User: The target is the regulator of ribonuclease activity B domain-containing protein from Betaproteobacteria, possibly only one domain of it.
Target sequence: MTRYIDFTFLFAEPDEAEAFADDCAELEYQVDISEYDGDDDRYGWIAIVTLKMEPHSAPMTAAEIAMRGFATRHGGRYAGWA
The binder is an antibody Fv, numbered sequentially along each chain.
Starting design, heavy chain then light chain: VH: EVQLQQSGPVLVKPGASVKISCKASGYTFTDFYMHWVRQSNGKSLEWIGRIYPGNGGTSYKHNFKDKASLTVDKSSSTAYMELHSLTSEDSAVYYCARGALVYWGQGTTLTVSS VL: QAVVTQESALTTSPGETVTLTCRSSTGAIATSYIVNWVQEKPDHLFTGLIAGTLIRLPGVPARFSGSLIGDKAALTITGAQTEDEAIYFCALKSNRVWVFGGGTKLTVL

In silico complex, binder last:
Amino acid sequence: MTRYIDFTFLFAEPDEAEAFADDCAELEYQVDISEYDGDDDRYGWIAIVTLKMEPHSAPMTAAEIAMRGFATRHGGRYAGWA
Amino acid sequence: EVQLQQSGPVLVKPGASVKISCKASGYTFTDFYMHWVRQSNGKSLEWIGRIYPGNGGTSYKHNFKDKASLTVDKSSSTAYMELHSLTSEDSAVYYCARGALVYWGQGTTLTVSS
Amino acid sequence: QAVVTQESALTTSPGETVTLTCRSSTGAIATSYIVNWVQEKPDHLFTGLIAGTLIRLPGVPARFSGSLIGDKAALTITGAQTEDEAIYFCALKSNRVWVFGGGTKLTVL
């Protein structure tokens, strides 16, 4: 069953989140960036990628791997999916 | 069905400017990058730049910054590339391509001849 | 500026597995680049195959896969078919800019 899945990434600085979003755009993934007000003061910015796919599918795993690579390249942290 | 329909072939003299169009259909135009690429003599491809129709933001290959200008018209779902100060070295087939380069226009042949 | 290098030509047979590679003059692709793969068939028919190094694009046959092998990017066709005869370009992205390789002509005999 396909559904919308939110993938969450955290960044210290807004330009890091924007660079992550630019990379995601090359997969045609849209990224919603906003200020992060969670418990971890290392991170000021949150980036959410919403994709329609089947949970735990091979396409989801490939998307996760690609986006985690983008996040790592720009100093970000993957916070999971829902 | 996603389609990118480009304007027809162009023959111009050196020094001219031309504007090539790319009309998008079958998807939400403002959601995806639009890339422009050319293929010159032989089979080499050169990336020119891209525009994000959602906000008009652009990025260009350095050697094309003064050659090309990318714009969009959101109301007609059309991307444009204007090419300036044309020389015979600009003769090529020019393509628009959506985001992940999965969908390409049919190409616009530009011939610059004295 | 990076020079992107691909095999100029490869020959395979129907049913065989063939791997095309893409290398940057500036070193390992895994740490520096996003890789897309594009197919050109006769009469300038371009279609994207792989984005983000690993992601097979919608409508692309399952026999196409993208990967990293050592310091290179790779496009593997598992069980090549005669209709896979085409030119394959890799494109490398860094710092908001793309560079294309010279293309690999794949012949399927």
What does the binding site look like?

Reply: It is mostly helical, with a short loop. Asp22, Asp23, Glu26 and Glu28 make it strongly acidic, while Leu27, Ala62, Ala63, Ile65 and Phe70 offer greasy surface, with Gly69 and Arg73 nearby. I give every binder residue its chain; residues without one belong to the target. When I speak of binding here, I mean a computed prediction, and the structures are modelled too, not measured.

User: Take heavy-chain Phe32→Met and Tyr33→Arg with light-chain Tyr33→Met and Ile55→Met. Heavy-chain Phe32 lies against Glu28, and Tyr33 hydrogen-bonds Asp22 and covers Ala25. Light-chain Tyr33 grazes Arg73; Ile55 nestles against Leu27, Ala62 and Ala66. Is this mutant worth synthesizing if my goal is tighter binding?

Reply: No, it is predicted to bind far worse, so the working design stays. The model finds no dependable placement, so there are no new contacts to read. Methionine is longer and more flexible than isoleucine and may fit the light-chain 55 site less well, but four mutations came together and none can be blamed alone.

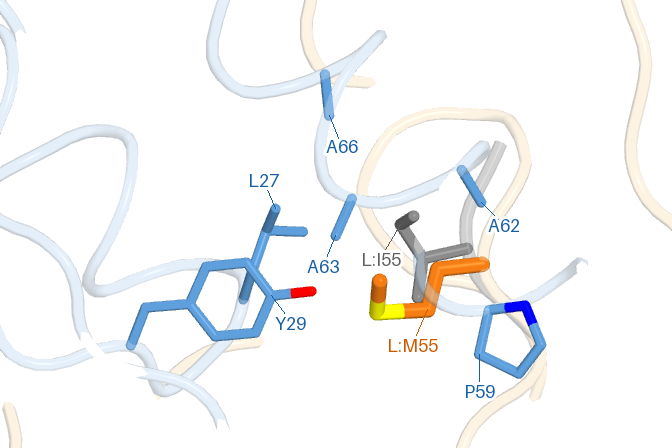
Light-chain Ile55→Met, with the old side chain gray, the new one orange, and target residues Leu27, Tyr29, Pro59, Ala62, Ala63 and Ala66 blue. Only one of the repeated predictions is pictured each time, with dashes for its possible hydrogen bonds; the text follows the consensus of the predictions, so the two can differ.

User: Next, heavy-chain Phe32→Asn with light-chain Ile34→Trp, Leu54→Val and Lys93→Asn. Phe32 covers Glu28, light-chain Ile34 sits on Asp23 and Phe70, and Leu54 brushes Ile65. Lys93 forms salt bridges with Asp22, Asp23 and Glu26. Keep, cut, or indifferent?

Reply: Cut; predicted binding worsens by a large margin, and the working design is unchanged. Again the modelled complex is too uncertain to show what the new residues touch. A likely contributor is Lys93→Asn, since asparagine brings neither lysine's charge nor its reach to three acids.

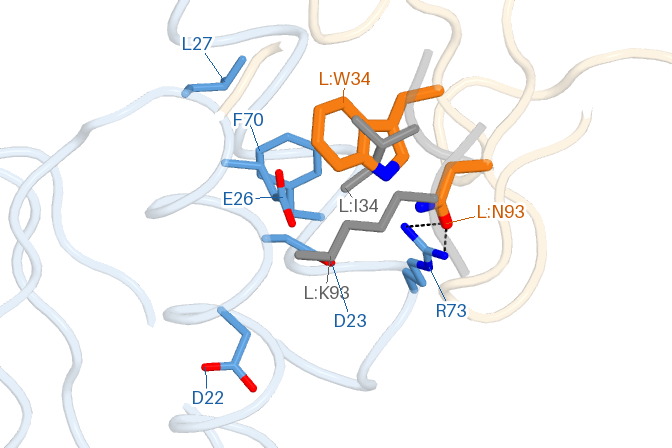
Light-chain Ile34→Trp and Lys93→Asn, shown with target residues Asp22, Asp23, Glu26, Leu27, Phe70 and Arg73.

User: What about heavy-chain Arg98→Ser, Gly99→Leu and Ala100→Trp, plus light-chain Gly52→Asp? Arg98 forms a salt bridge with Glu28, Gly99 skims Glu26 and Glu28, and Ala100 covers Glu28 while its backbone hydrogen-bonds it. Light-chain Gly52 lies close to Leu27, Ala66 and Phe70. Does this mutant sacrifice binding strength?

Reply: Yes, much of it is sacrificed in the prediction, so the working design stands. No reliable arrangement emerges for the altered loop. Crowding is a reasonable suspicion, because two small heavy-chain residues beside Glu28 become large ones, though the group of four hides each one's share.

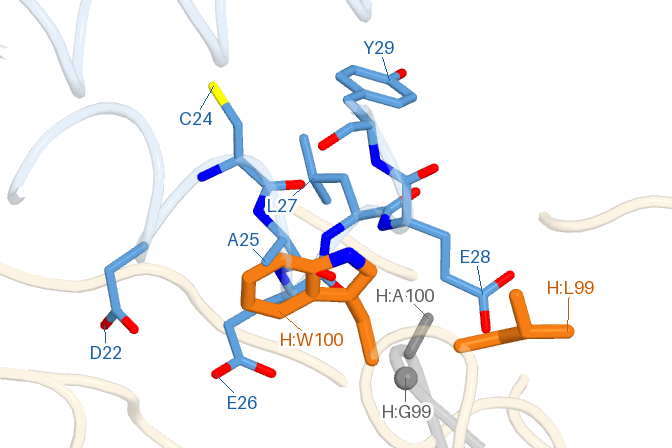
Heavy-chain Gly99→Leu and Ala100→Trp laid onto the earlier design's pose, with target residues Asp22, Cys24, Ala25, Glu26, Leu27, Glu28 and Tyr29.

User: Now heavy-chain His35→Tyr and Arg98→His, with light-chain Asn36→Asp and Ala51→Gly. His35 hydrogen-bonds Glu26, and Arg98 pairs with Glu28. Light-chain Asn36 only grazes Glu26, and Ala51 grazes Glu26 and Leu27. Is the mutant an improvement or a regression over the working design?

Reply: A regression, and a large one by prediction; nothing carries forward. The model cannot say where the new side chains end up. Histidine is mostly uncharged near neutral pH, so Arg98→His probably weakens the pairing with Glu28, but the other three mutations may matter as well.

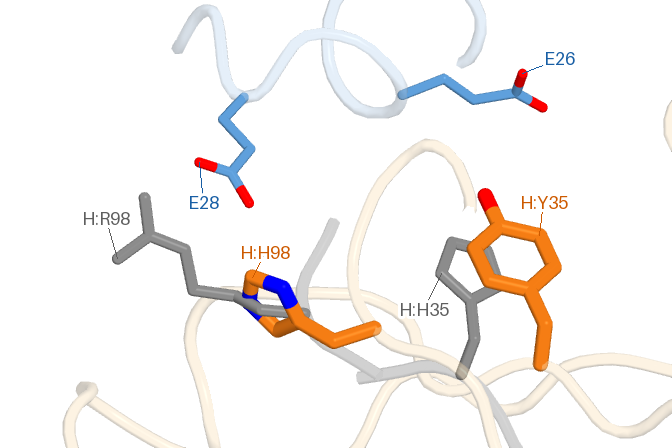
Heavy-chain His35→Tyr and Arg98→His beside target residues Glu26 and Glu28.

User: A smaller set: light-chain Gly52→Leu and Lys93→Asn. Gly52 makes only light contact with Leu27, Ala66 and Phe70, while Lys93 bridges the three acids. Is it worth synthesizing for tighter binding?

Reply: No, it is predicted to bind much worse, and the working design keeps both original residues. The modelled position is unresolved, so new contacts remain unknown. Leucine may simply be too bulky where glycine sits so close to the target, but Lys93→Asn is present too and the pair can't be separated.

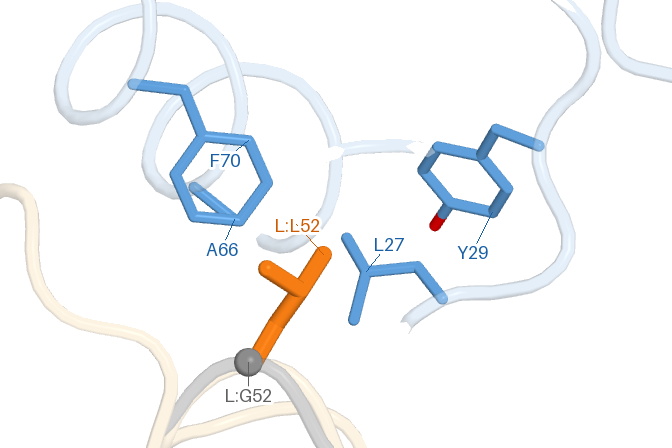
Light-chain Gly52→Leu laid onto the earlier design's pose, near target residues Leu27, Tyr29, Ala66 and Phe70.

User: Then heavy-chain Phe32→Gln and Tyr33→Phe, with light-chain Gly52→Ser and Leu54→Ile. The old residues cover Glu28, hydrogen-bond Asp22 beside Ala25, skim Leu27, Ala66 and Phe70, and brush Ile65, respectively. Keep, cut, or indifferent?

Reply: Indifferent; predicted binding is about flat, and the working design is retained. Heavy-chain Gln32 still covers Glu28. Phe33 loses the hydrogen bond to Asp22 but rests on Ala25 and Glu26. Light-chain Ser52 meets Leu27 and Phe70, and Ile54 meets Ala62 and Ile65. Heavy-chain Arg50 adds a salt bridge with Glu26, while heavy-chain Ala100 and light-chain Ile55 each give up some packing. Gains and losses plausibly offset.

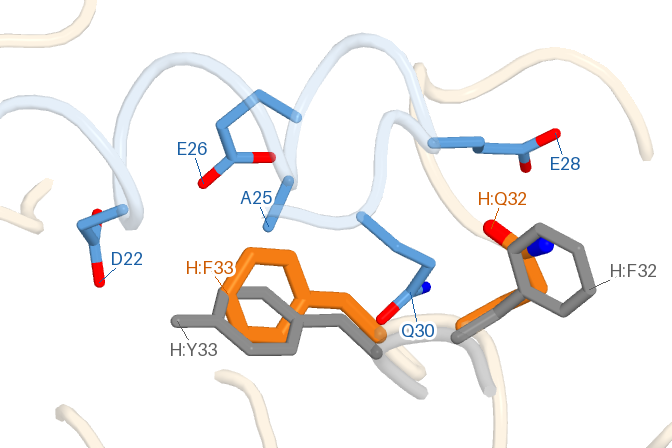
Heavy-chain Phe32→Gln and Tyr33→Phe around target residues Asp22, Ala25, Glu26, Glu28 and Gln30.

User: Consider heavy-chain Phe32→Lys with light-chain Gly52→Leu, Leu54→Ala and Ile55→Val. Phe32 faces Glu28; the light-chain trio lies over Leu27, Ala62, Ile65, Ala66 and Phe70, with Ile55 making the firmest contact. Does that sacrifice binding strength?

Reply: Yes, a great deal by prediction, so none of it is adopted. The model gives no trustworthy view of the new interface. A lysine near Glu28 should suit the charge, so that mutation offers no obvious explanation; a bulky Leu52 may be harder to accommodate, though this mutant doesn't isolate it.

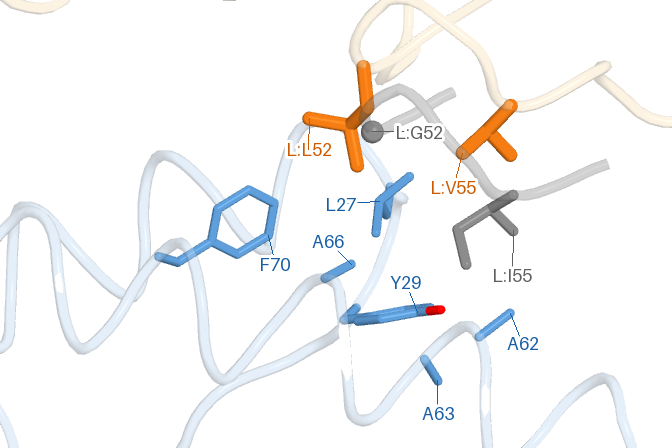
Light-chain Gly52→Leu and Ile55→Val near target residues Leu27, Tyr29, Ala62, Ala63, Ala66 and Phe70.

User: Two heavy-chain mutations now: Phe32→Asp and Tyr33→Leu. Phe32 rests on Glu28, and Tyr33 hydrogen-bonds Asp22 while covering Ala25. Improvement or regression?

Reply: A regression, predicted to be large; the working design remains as it was. No settled pose shows where Asp32 or Leu33 would lie. An aspartate facing Glu28 probably invites repulsion between like charges, although Tyr33→Leu could share the blame.

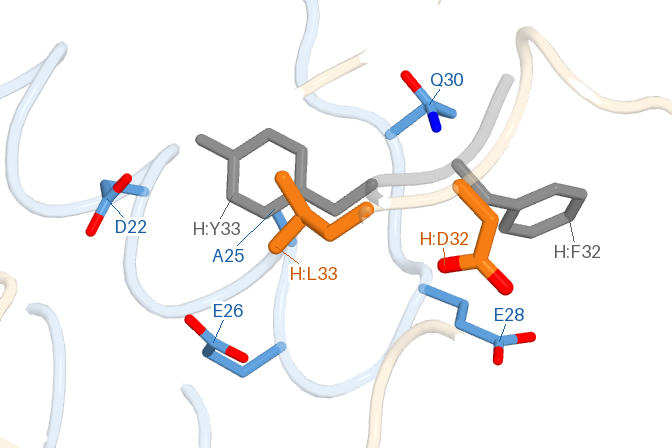
Heavy-chain Phe32→Asp and Tyr33→Leu near target residues Asp22, Ala25, Glu26, Glu28 and Gln30.

User: How about heavy-chain Arg50→Phe with light-chain Thr31→Gln, Tyr33→Asp and Ile34→Pro? Arg50 forms a salt bridge with Asp22. Light-chain Thr31 and Tyr33 touch Arg73 lightly, and Ile34 covers Asp23 and Phe70. Is it worth making for tighter binding?

Reply: No, it is expected to bind far worse, and the working design is kept. The interface cannot be modelled with any certainty. Phenylalanine cannot replace arginine's charge opposite Asp22, a plausible part of the loss, but the three light-chain mutations are confounded with it.

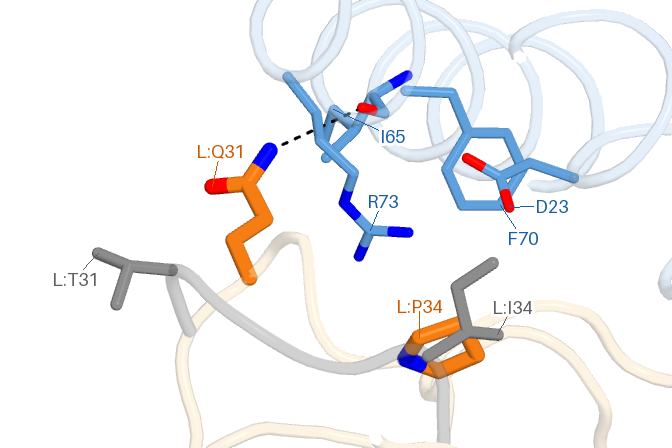
Light-chain Thr31→Gln and Ile34→Pro near target residues Asp23, Ile65, Phe70 and Arg73.

User: Try heavy-chain Val102→Phe with light-chain Thr31→Ile, Gly52→Ala and Lys93→Asn. Val102 skims Glu28, Thr31 skims Arg73, Gly52 lies near Leu27, Ala66 and Phe70, and Lys93 bridges the acids. Keep, cut, or indifferent?

Reply: Cut; predicted binding is plainly worse, so the working design holds. Here the contacts are visible. Ile31 reaches Ile65 and Ala52 reaches Leu27, but Phe102 finds no lasting contact and Asn93 merely grazes Glu26. Heavy-chain Arg50 switches its salt bridge from Asp22 to Glu26, and heavy-chain Asp31 and Tyr33 lose hydrogen bonds to Gln30 and Asp22. Losing Lys93's charge among the acids likely contributes, within a mixed set.

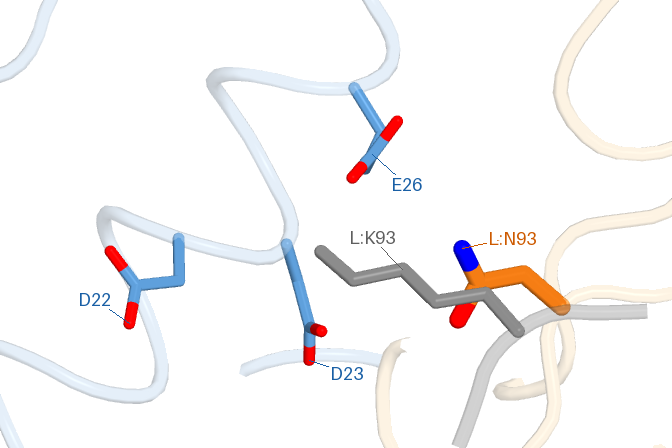
Light-chain Lys93→Asn beside target residues Asp22, Asp23 and Glu26.

User: Now light-chain Tyr33→His and Thr53→Ile. Tyr33 brushes Arg73, and Thr53 has no lasting contact. Does this pair sacrifice binding strength?

Reply: No, predicted strength improves by a large margin, and both mutations enter the working design. His33 still only brushes Phe70 and Arg73, and Ile53 touches nothing steadily. Nearby, light-chain Thr31 now rests on Ile65, Ser32 on Gly69 and Ile34 on Glu26, while Ile55 loses Ala66 and Arg96 loses packing on Asp22. These shifts don't explain so large a gain, nor which mutation matters.

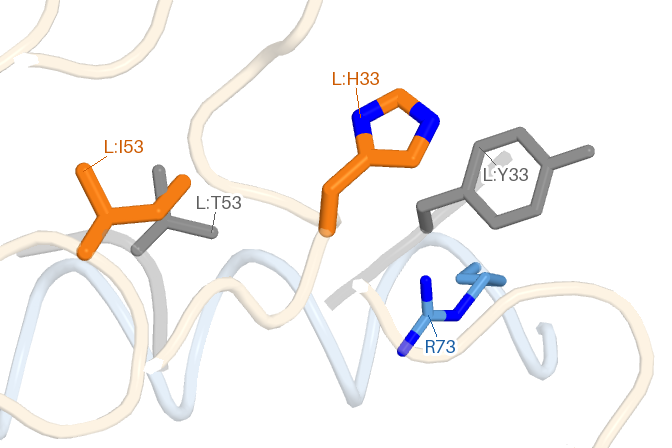
Light-chain Tyr33→His and Thr53→Ile, with target residue Arg73.

User: On that design, take heavy-chain Leu101→Met and Val102→Lys with light-chain Thr31→Ile and Asn95→Ser. Thr31 rests on Ile65, Val102 skims Glu28, and the other two touch nothing steadily. Improvement or regression over the working design?

Reply: An improvement, a plain one by prediction, and all four mutations are carried forward. Ile31 stays on Ile65; Met101, Lys102 and Ser95 make no lasting contact, and light-chain Ile55 loses Tyr29. Isoleucine is greasier than threonine and may suit Ile65 better, but the other three mutations could also contribute.

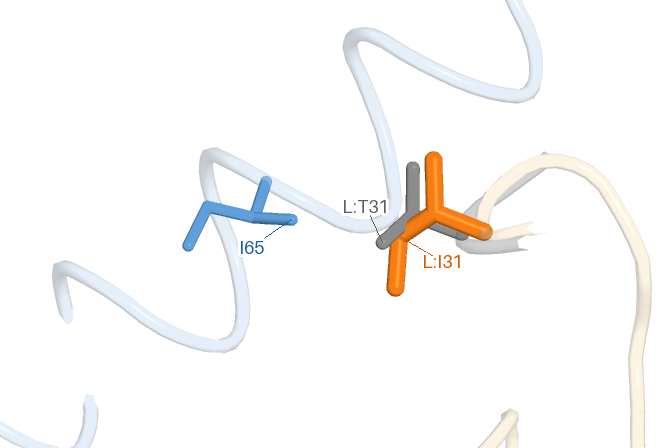
Light-chain Thr31→Ile against target residue Ile65.

User: From there, light-chain His33→Tyr and Lys93→Tyr. His33 grazes Phe70 and Arg73; Lys93 bridges Asp22, Asp23 and Glu26 and lies along Glu26. Is this mutant worth synthesizing for tighter binding?

Reply: Probably not; predicted binding looks about unchanged, so His33 and Lys93 stay. Tyr33 makes the same glancing contacts. Tyr93 loses the salt bridges but still covers Glu26, and heavy-chain Arg50 gains a salt bridge there as heavy-chain Tyr33 loses its hydrogen bond to Asp22. Tyrosine's broad ring may partly make up for the missing charge.

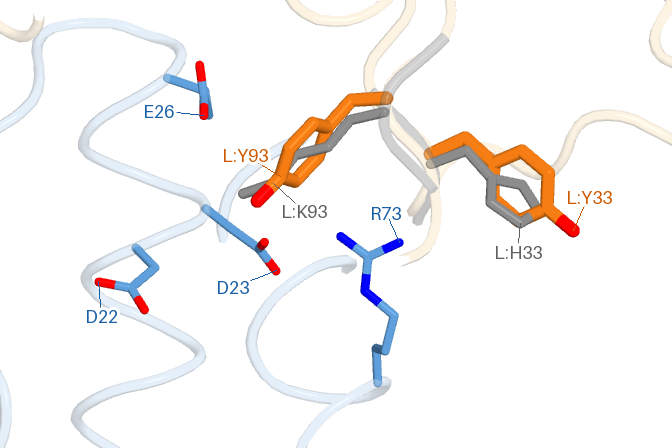
Light-chain His33→Tyr and Lys93→Tyr near target residues Asp22, Asp23, Glu26 and Arg73.

User: Heavy-chain Asp31→Asn, then, with light-chain Ile31→Thr, Ile53→Thr and Lys93→Tyr. Asp31 rests on Gln30, Ile31 on Ile65, Ile53 on nothing steady, and Lys93 bridges the acids. Keep, cut, or indifferent?

Reply: Cut; binding is predicted to worsen plainly, and the working design is unchanged. Asn31 and Thr31 keep their neighbors, Thr53 still has none, and Tyr93 hydrogen-bonds Asp23 while covering Glu26. Heavy-chain Arg50 gains Glu26, heavy-chain Tyr33 shifts its hydrogen bond to Asp22's backbone, and light-chain Ile34 leaves Asp23. Threonine is less greasy against Ile65, which may contribute, but the cause isn't isolated.

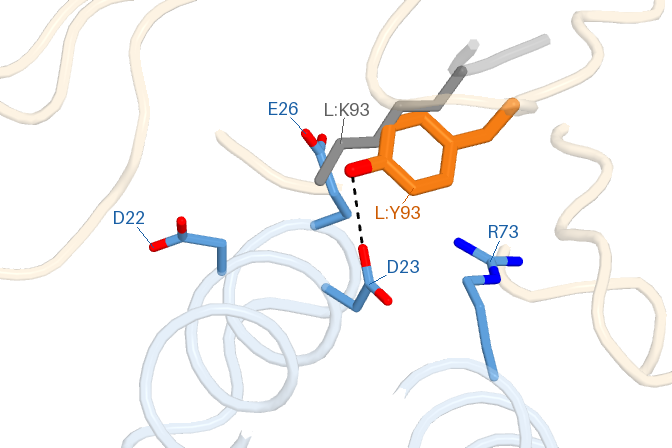
Light-chain Lys93→Tyr with target residues Asp22, Asp23, Glu26 and Arg73.

User: Next, heavy-chain Tyr33→Asp and light-chain Arg96→Tyr. Tyr33 hydrogen-bonds Asp22 and covers Ala25 and Glu26; Arg96 just grazes Asp22. Does this sacrifice binding strength?

Reply: No, predicted strength is roughly preserved, but with no gain the working design stays. Asp33 sits uncomfortably near Glu26, a like charge, and Tyr96 has no lasting contact. Heavy-chain His35 loses its hydrogen bond to Glu26, heavy-chain Ala100 leaves Leu27, and light-chain Lys93 loses Asp23. Those losses would lead one to expect a worse prediction, so the contacts don't explain the flat result.

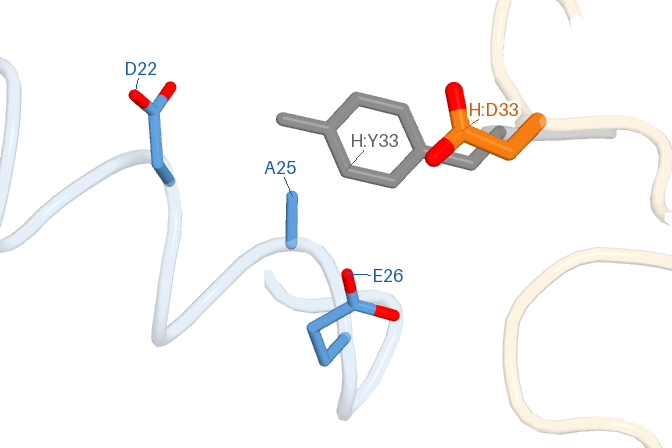
Heavy-chain Tyr33→Asp near target residues Asp22, Ala25 and Glu26.

User: And light-chain Ser32→Leu with His33→Trp? Ser32 rests on Gly69 and Arg73, with its backbone hydrogen-bonding Arg73; His33 brushes Phe70 and Arg73. Improvement or regression?

Reply: A regression, plainly worse by prediction, so both original residues remain. Leu32 keeps Gly69 and the backbone hydrogen bond but loses its packing on Arg73, and Trp33 only brushes Arg73. The added bulk may fit poorly here, though the two mutations can't be separated.

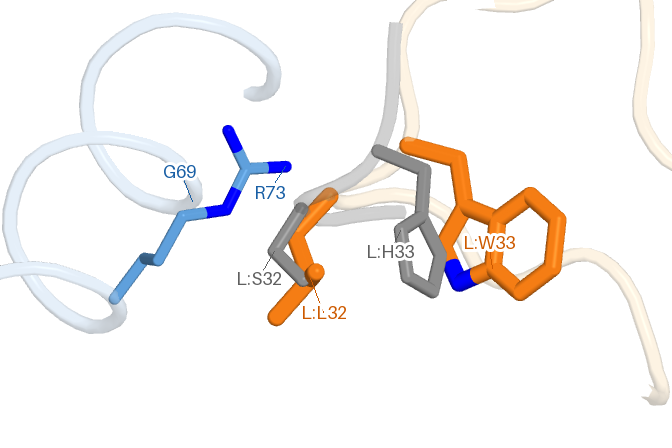
Light-chain Ser32→Leu and His33→Trp near target residues Gly69 and Arg73.

User: Which design comes out best overall?

Reply: The one with heavy-chain Met101 and Lys102 and light-chain Ile31, His33, Ile53 and Ser95. It is predicted to bind far better than the starting design, with a confidently modelled interface.
Final design, heavy chain then light chain: VH: EVQLQQSGPVLVKPGASVKISCKASGYTFTDFYMHWVRQSNGKSLEWIGRIYPGNGGTSYKHNFKDKASLTVDKSSSTAYMELHSLTSEDSAVYYCARGAMKYWGQGTTLTVSS VL: QAVVTQESALTTSPGETVTLTCRSSTGAIAISHIVNWVQEKPDHLFTGLIAGILIRLPGVPARFSGSLIGDKAALTITGAQTEDEAIYFCALKSSRVWVFGGGTKLTVL

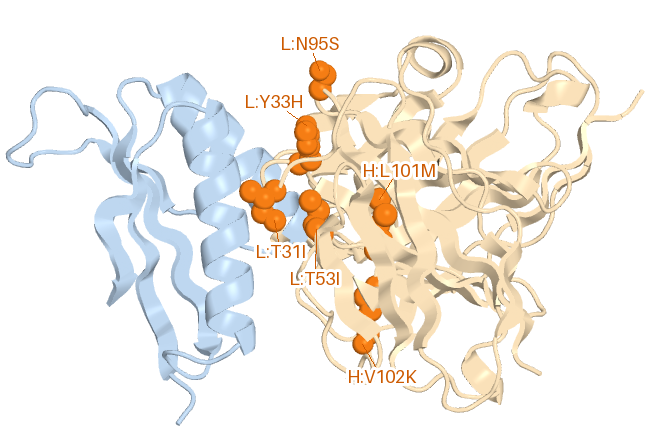
The whole final complex, with the target pale blue, the binder pale orange, and the side chains that differ from the start as orange spheres.

User: So what does this target want from a binder?

Reply: The predictions favor positive charge against the acids: heavy-chain Arg50 for Asp22, heavy-chain Arg98 for Glu28, and light-chain Lys93 amid Asp22, Asp23 and Glu26. At light-chain 93, tyrosine holds level in one mutant, whereas asparagine appears only in losing ones. Heavy-chain 32 accepts phenylalanine or glutamine against Glu28; an acid there looks risky. Heavy-chain 33 is more forgiving than its contacts suggest.

On the greasy side, they favor isoleucine at light-chain 31, 34 and 55, and leucine or isoleucine at 54, facing Ile65, Phe70 and the alanines. Light-chain 52 is best kept small, since leucine there appears only in large losses, and serine at light-chain 32 suits Gly69 and Arg73. Light-chain His33 and Ile53 arrive with the largest gain, yet touch little, so treat them as useful but unexplained. Most mutations were tried in groups, so these are leanings, not rules, and whether any of these designs really binds is unknown.